# Substitutions in a nanobody against phosphopantetheine adenylyltransferase

The target is phosphopantetheine adenylyltransferase from Actinomycetes.

Target sequence: MIRALFPGSFDPFTIGHLDIAERAAAQVGELVVGVGANPAKNPMFTVEQRVAMASAALAHLGNVRVAALQGATMDAARGLGAALIVKGVRGADDAAHEAVQAAFNLEAGGIDTWWIPTRPALSHVSSSAVRELFRLGKDAHRYVPPAISRFMTDNRGGS

Starting nanobody, numbered sequentially along the chain: ELQLVESGGGLVQAGGSLTVSCAASGRTISDFHMGWSRQAPGKERELVAGIYGNFITKYADTVKGRFTISRDNAKNTLYLQMNSLKPEDTAMYYCAASDLYETLNRPRYWGQGTQVTVSG

Predicted complex (target, then binder):
Amino acid sequence: MIRALFPGSFDPFTIGHLDIAERAAAQVGELVVGVGANPAKNPMFTVEQRVAMASAALAHLGNVRVAALQGATMDAARGLGAALIVKGVRGADDAAHEAVQAAFNLEAGGIDTWWIPTRPALSHVSSSAVRELFRLGKDAHRYVPPAISRFMTDNRGGS
Amino acid sequence: ELQLVESGGGLVQAGGSLTVSCAASGRTISDFHMGWSRQAPGKERELVAGIYGNFITKYADTVKGRFTISRDNAKNTLYLQMNSLKPEDTAMYYCAASDLYETLNRPRYWGQGTQVTVSG
């Protein structure tokens, strides 16, 4: 059984992330979606909220679980017994950035990274775009799974 | 260790309403994804409602609009309000819990179940 780690901030989990997770889960024995607790950026949602969002979005997949990650991604992968890291990539610029991170994870952690190309129709979907729409009071429902859309709508009403 | 005990099942006429409860002990329900699964005779167990990390609710399409999951952290109790009940809702209803790092399709903890029977 091959276990893979799909790491990210997932702030929030988007339909782009869902597509990558579904495709990865179809190829491995188990997929762990790893939600980073790293405070390098000021996240819009708490790690608990982000774990809940991903968990609800992935509930239809029998071989997927969601974990909060502490520390470096390669250490988390080792602690989870993951054979590899899976990442979605959108294009050449994204691939260049991801290649640096993948080389570091391999050299420092001994864990390879496999890439899944983002579907062209989803290349404009990102957590940062969703966060921007949310902050502006705009509807972002098209870019997040339905369970997350309802949660975001409900929390906007409290502002 | 988390222990779950359901109650409130019974016989109800079609179109009626019923609330089932799940009392938890040993641990707080806020530490888990919580849900309700049901199993009709001869069928597989199915998740009908879930509350993920105390923030997000999700329902099976067959019950959406009719069932409401809720929780009371002070009483450490999970609820399922079932309205507009149909004979096909007849099943044993189980309270289920998963650690926050799992999904509700693989719960670690289960109650004993409470029978809901819808006649008519």
């Amino acid at each position: 059984m091959i276990r893979a780690l799909f790491p990210g901030s997932f702030d929030p989990f988007t339909i782009g992330h869902l597509d990558i997770a579904e495709r990865a889960a179809a190829q491995v024995g188990e997929l762990v979606v790893g939600v980073g607790a790293n405070p390098a950026k000021n996240p819009m949602f708490t790690v608990e909220q982000r774990v809940a969002m991903a968990s609800a979005a992935l509930a239809h997949l029998g071989n997927v679980r969601v974990a909060a990650l502490q520390g470096a991604t390669m250490d988390a992968a080792r602690g989870l017994g993951a054979a590899l890291i899976v990442k979605g990539v959108r294009g050449a610029d994204d691939a260049a950035h991801e290649a640096v991170q993948a080389a570091f994870n391999l050299e420092a952690g001994g864990i390879d990274t496999w890439w899944i190309p983002t579907r062209p129709a989803l290349s404009h979907v990102s957590s940062s775009a969703v966060r921007e729409l949310f902050r502006l009071g705009k509807d972002a429902h098209r870019y997040v799974p339905p369970a997350i859309s309802r949660f975001m709508t409900d929390n906007r009403g409290g502002s | 260790e988390l222990q779950l005990v359901e109650s409130g099942g019974g016989l109800v006429q079609a179109g009626g309403s019923l609330t089932v409860s799940c009392a938890a002990s040993g641990r707080t329900i806020s530490d888990f994804h919580m849900g309700w699964s049901r199993q009709a005779p001869g069928k597989e167990r199915e998740l009908v409602a879930g509350i993920y990390g105390n923030f997000i609710t999700k329902y099976a399409d067959t019950v959406k609009g009719r069932f409401t999951i809720s929780r009371d952290n002070a009483k450490n109790t999970l609820y399922l309000q079932m309205n507009s009940l149909k004979p096909e809702d007849t099943a044993m209803y189980y309270c289920a819990a998963s650690d926050l790092y799992e999904t509700l399709n693989r719960p670690r903890y289960w109650g004993q179940g409470t029978q809901v029977t819808v006649s008519g």

All structures and binding outcomes here come from computation, and none has been measured.

Round 1. The substitution T103->N in the nanobody's CDR3 is predicted to be helpful. The starting design has no reliable placement on the target, whereas the variant settles with N103 hydrogen-bonded to the backbone of target L61. The asparagine amide reaches farther than the threonine hydroxyl, which may give it access to this loop. The variant becomes the baseline.

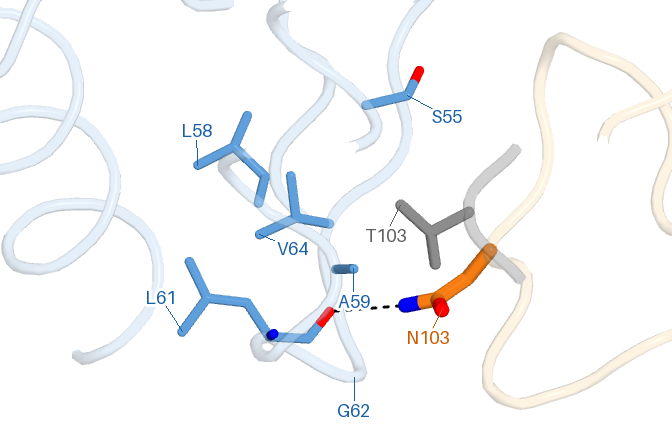
T103->N is shown near target A59, L61, G62 and V64, with the old side chain gray, the new one orange and target residues blue. Throughout, dashed lines are the polar contacts of just the one model drawn; the text follows the consensus of the predictions, so the two can differ.

Round 2. Combining I56->L in CDR2 with N103->H is predicted to diminish binding sharply. In the baseline, binder I56 rests against target A52, M53, A56, I148 and F151, and binder N103 bonds to the target L61 backbone. The variant cannot be placed with confidence, and this round does not separate the two substitutions. Neither is kept.

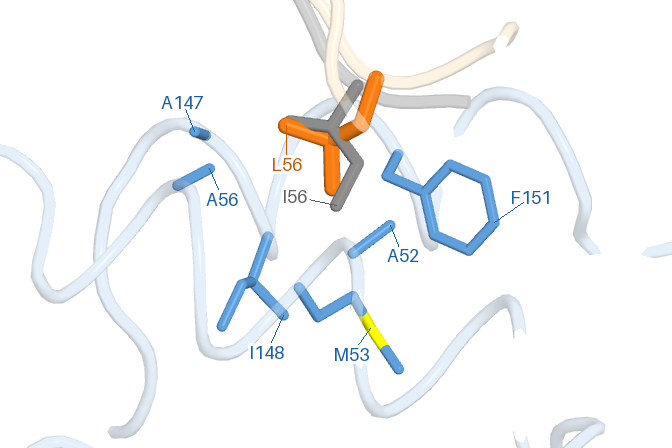
I56->L is shown with target A52, M53, A56, I148 and F151.

Round 3. The predicted effect of I56->V is negative. Valine is one carbon smaller than isoleucine and may underfill the hydrophobic patch around target M53 and F151. No dependable binding mode emerges, and the baseline keeps I56.

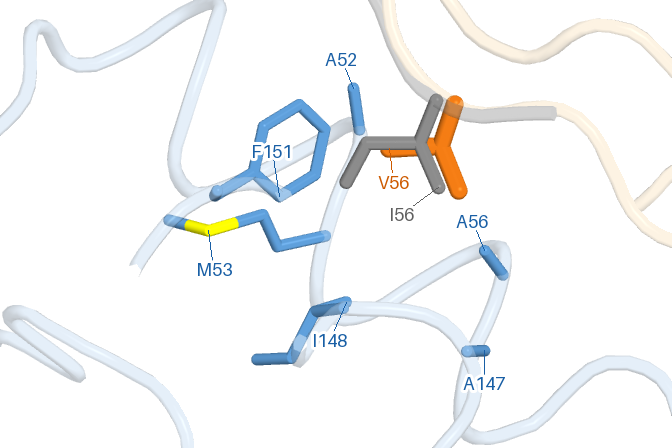
I56->V appears beside target A52, M53, A56 and F151.

Round 4. Y52->R and I56->L, both in CDR2, are together predicted to be very harmful. Binder Y52 lies across target A52, S55, A56 and A59, small residues that offer arginine no opposite charge. That mismatch could contribute to the loss of a defined pose, but so could the reshaped side chain at binder position 56. Both are discarded.

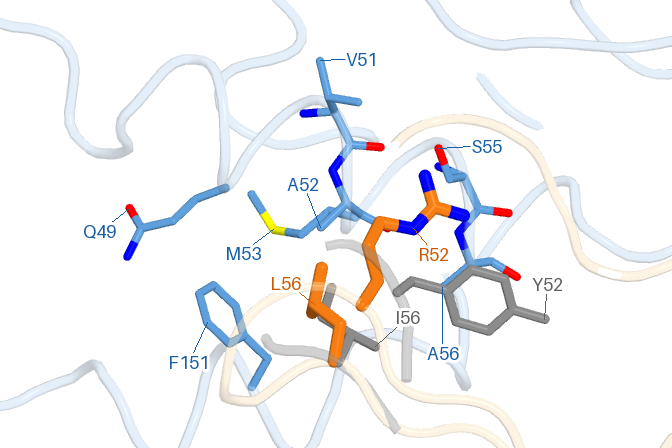
Y52->R and I56->L are laid onto the earlier pose, near target A52, M53, S55, A56 and F151.

Round 5. With R106->N in CDR3, the modelled interface deteriorates severely. Binder R106 hydrogen-bonds to the backbone of target G62, and the much shorter asparagine may be unable to span that distance. The variant's placement is uncertain, and the baseline stands.

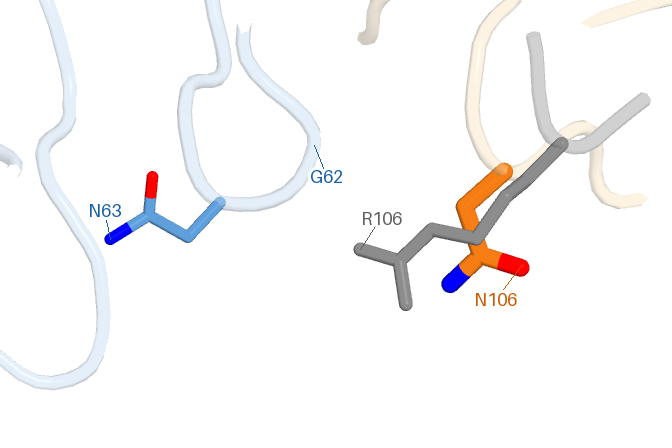
R106->N is drawn with target G62 and N63.

Round 6. Y101->P in CDR3 is predicted to diminish binding. The tyrosine sits against target A67 and A68, while the proline variant finds no convincing pose. Proline restricts the backbone and removes its amide hydrogen, so the cause may be a disturbed loop rather than the missing aromatic ring. It is not adopted.

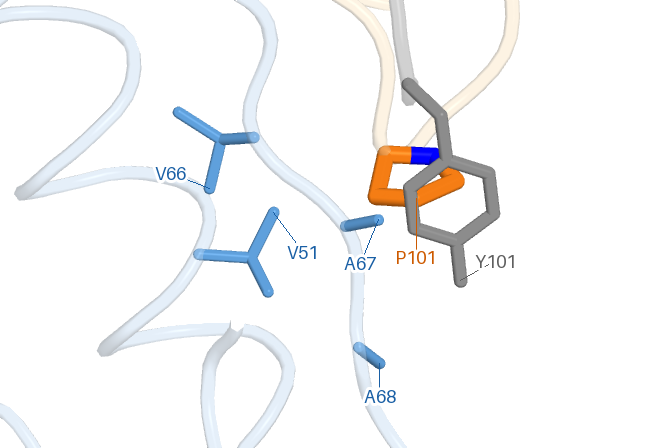
Y101->P is shown near target V51, V66, A67 and A68.

Round 7. R106->T has a negative predicted effect. The pose in which binder R106 bonds to the target G62 backbone gives way to an uncertain one. Threonine, like asparagine, is polar but short, suggesting that polarity cannot replace arginine's reach or charge. R106 stays.

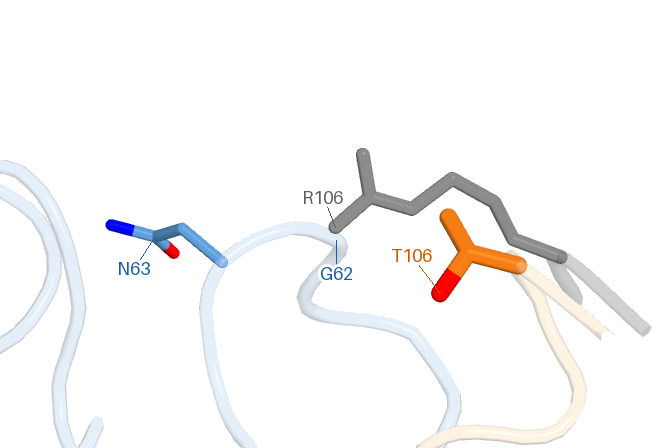
R106->T appears beside target G62 and N63.

Round 8. Y52->F is predicted to boost binding. Phenylalanine covers the same target residues as tyrosine: A52, S55, A56 and A59. The contacts therefore do not explain the gain, although a ring without a hydroxyl may be easier to bury on this alanine-rich surface. F52 enters the baseline.

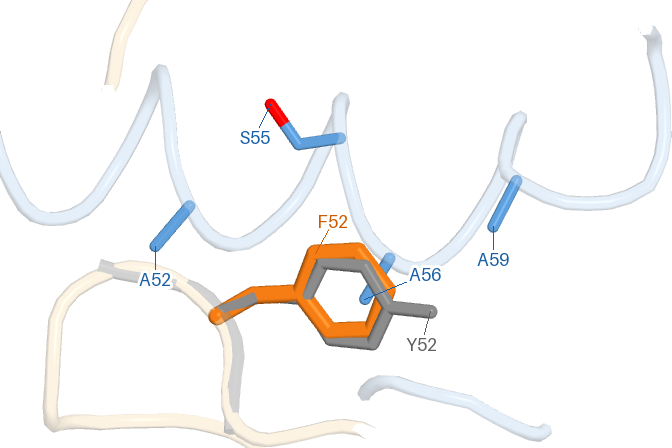
Y52->F is drawn with target A52, S55, A56 and A59.

Round 9. With Y101->S and N105->L in CDR3, the modelled interface improves greatly. Binder Y101 touches target V51, A67 and A68; serine keeps the A67 contact and forms a hydrogen bond from its backbone to target R65. Binder position 105 trades a hydrogen bond to the target A59 backbone for leucine packing against A59, H60 and L61. Binder H33 also loses its packing against target S55. A closer backbone approach and added nonpolar contact could both help, but neither substitution can be credited alone. Both are carried forward.

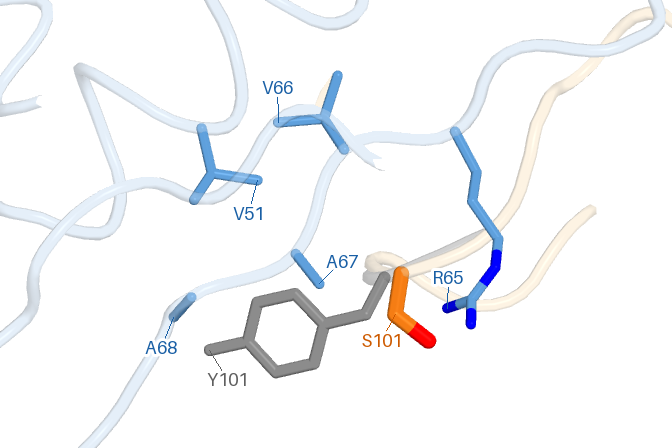
Y101->S is shown with target V51, R65, A67 and A68.

Round 10. L100->I in CDR3 is predicted to be harmless, with no clear benefit. Either side chain only grazes target V51, S55 and V66, which probably makes the position of its branch unimportant. The baseline retains leucine.

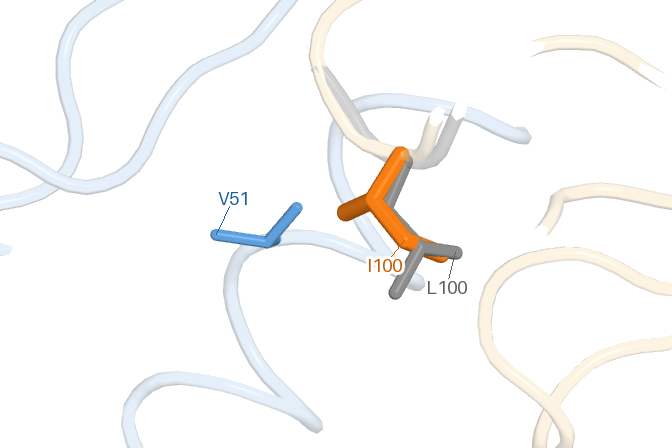
L100->I appears next to target V51.

Round 11. L105->I is predicted to be harmful. Leucine's contacts with target A59, H60 and L61 give way to an isoleucine contact with G62, and binder S101 loses its bond to target R65. Branching nearer the backbone may seat CDR3 less well against this target loop. L105 is retained.

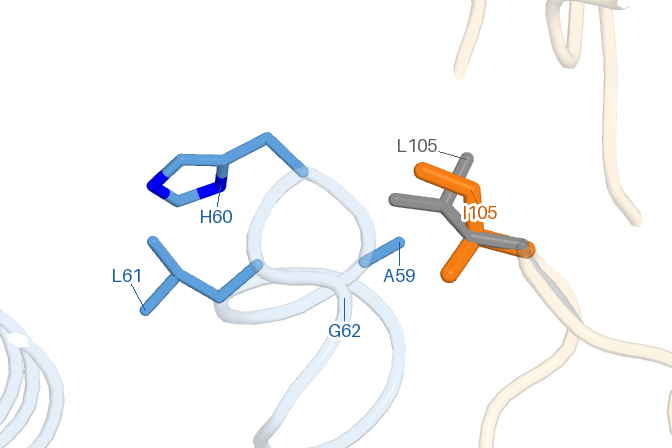
L105->I is drawn with target A59, H60, L61 and G62.

Round 12. The predicted effect of H33->A in CDR1 is strongly negative. Histidine hydrogen-bonds to target S55, which an alanine side chain cannot do, and the variant has no reliable placement. This polar contact may help position the nanobody, and the baseline keeps it.

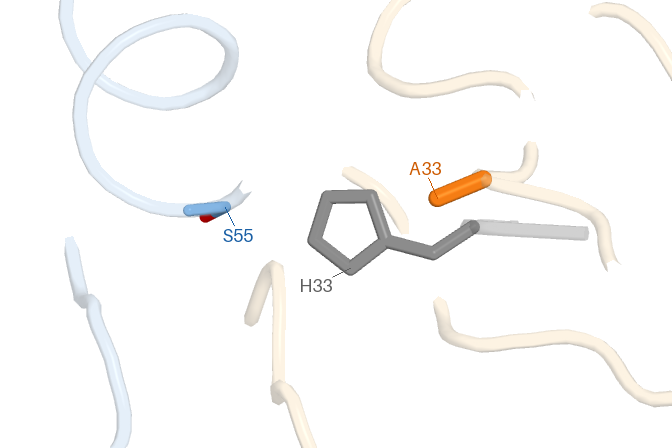
H33->A is shown beside target S55.

Round 13. H33->Y is predicted to diminish binding greatly. Tyrosine presses against target S55 in place of the hydrogen bond, and the nanobody shifts. Binder L47 now touches target A59, binder K58 bonds to target H60, and the backbones of binder N103 and target V66 pair up. However, binder F52, F55 and S101 lose their contacts with target A52, E48 and R65, respectively. The larger ring seems to force a poorer arrangement despite the new contacts, and it is rejected.

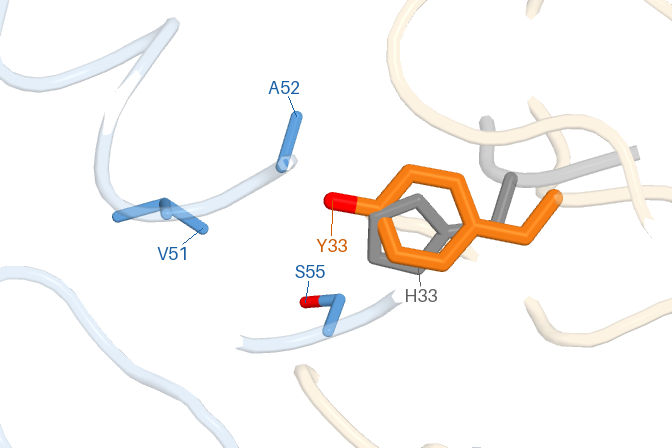
H33->Y appears with target V51, A52 and S55.

Round 14. The modelled interface deteriorates sharply with F55->W in CDR2. Phenylalanine contacts target E48, Q49, A52 and F151, but tryptophan keeps only Q49 and F151. Binder I56 also parts from target A147, and binder S101 loses its bond to target R65. The bulkier ring probably prevents close seating, and F55 remains.

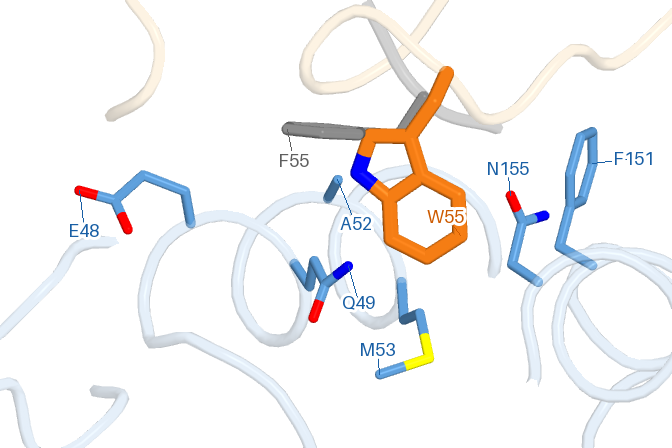
F55->W is drawn with target E48, Q49, A52 and F151.

Round 15. G53->N in CDR2 is predicted to be very harmful. Glycine makes only marginal contact with target A52, yet the variant lacks a well-defined pose. There may be no room for a side chain here, or the loop may need glycine's backbone freedom. The baseline is unchanged.

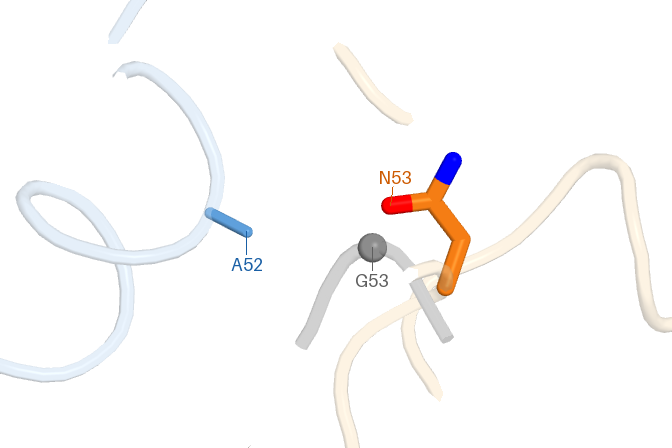
G53->N is laid onto the earlier pose, beside target A52.

Round 16. Together, F52->G and T57->N in CDR2 have a strongly negative predicted effect. Glycine removes the ring covering target A52, S55, A56 and A59, and no trustworthy pose remains. Binder T57 bonds to target R150 through its backbone, which asparagine could in principle also do. Loss of the ring is thus a plausible cause, but it is not isolated. Neither substitution is kept.

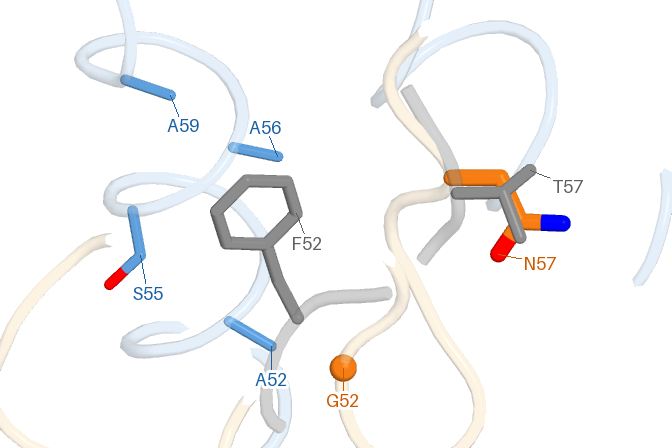
F52->G and T57->N are laid onto the earlier pose, with target A52, S55, A56 and A59.

Round 17. On its own, I56->L is predicted to diminish binding severely. Leucine keeps isoleucine's contacts with target M53, A56, A147 and F151 but misses A52. Binder F55 loses contact with target E48, and binder S101 loses its bond to target R65. Alongside the valine result, this suggests that the patch selects for both length and branching. Leucine may likewise have contributed in rounds 2 and 4, on an earlier baseline. I56 stays.

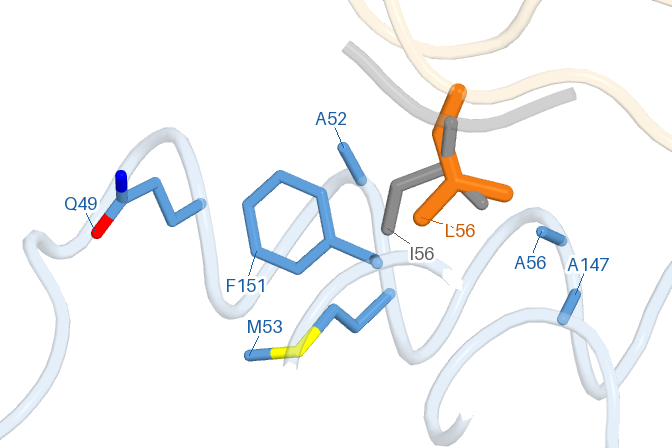
I56->L is shown among target A52, M53, A56, A147 and F151.

Round 18. The predicted effect of E102->G in CDR3 is positive. Both residues merely brush target R65 and V66, while the contact with target A147 passes from binder I56 to binder K58. The local contacts do not account for the gain, though glycine may let the loop relax. The substitution is kept.

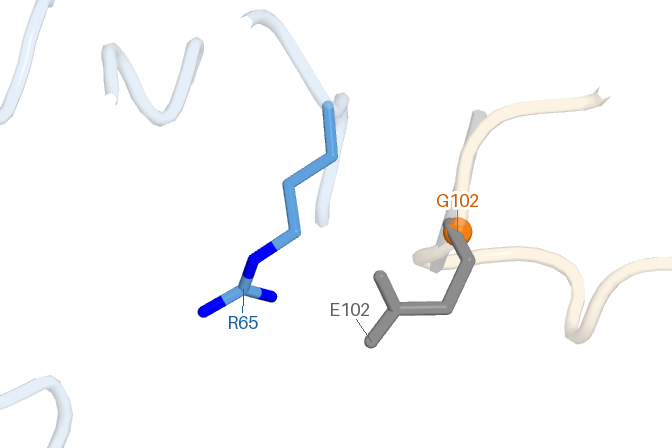
E102->G appears near target R65.

The best design is the product of round 18 and carries Y52->F, Y101->S, E102->G, T103->N and N105->L. Its interface is modelled with confidence, and it is predicted to bind far better than the starting nanobody.

Final sequence: ELQLVESGGGLVQAGGSLTVSCAASGRTISDFHMGWSRQAPGKERELVAGIFGNFITKYADTVKGRFTISRDNAKNTLYLQMNSLKPEDTAMYYCAASDLSGNLLRPRYWGQGTQVTVSG

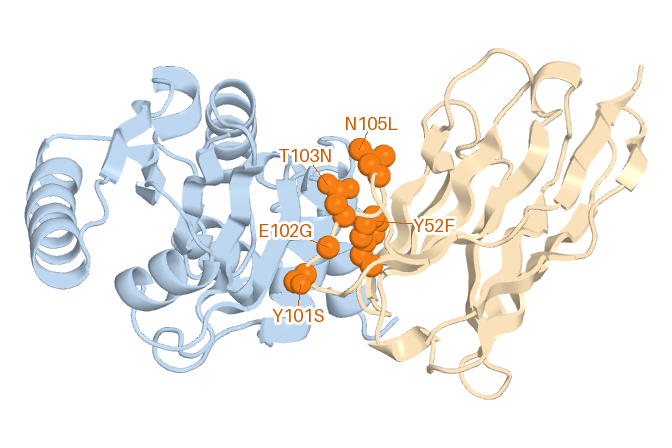
The whole final complex is shown with the target pale blue, the binder pale orange and the side chains that differ from the start as orange spheres.

Against the target's helical surface around A52, M53, A56 and F151, the predictions favor closely fitted hydrophobic side chains in CDR2: phenylalanine at binder positions 52 and 55 and isoleucine at 56, with glycine kept at 53. Beside this patch they favor histidine at binder position 33, hydrogen-bonded to target S55. Binder K58 adds a bond to the target A56 backbone, although no alternative is tested there.

Along target A59 to A67, the predictions favor a CDR3 whose polar side chains reach the target backbone, with binder N103 bonding to L61 and V64 and binder R106 to G62. They also favor leucine at binder position 105, tested jointly with serine at 101, and glycine at 102, while position 100 accepts leucine or isoleucine. They disfavor alanine or tyrosine at binder position 33, added bulk at 53 or 55, proline at 101 and short polar residues at 106. Even conservative exchanges among branched side chains at 56 and 105 are predicted to weaken binding, so shape appears to matter there as well as hydrophobicity.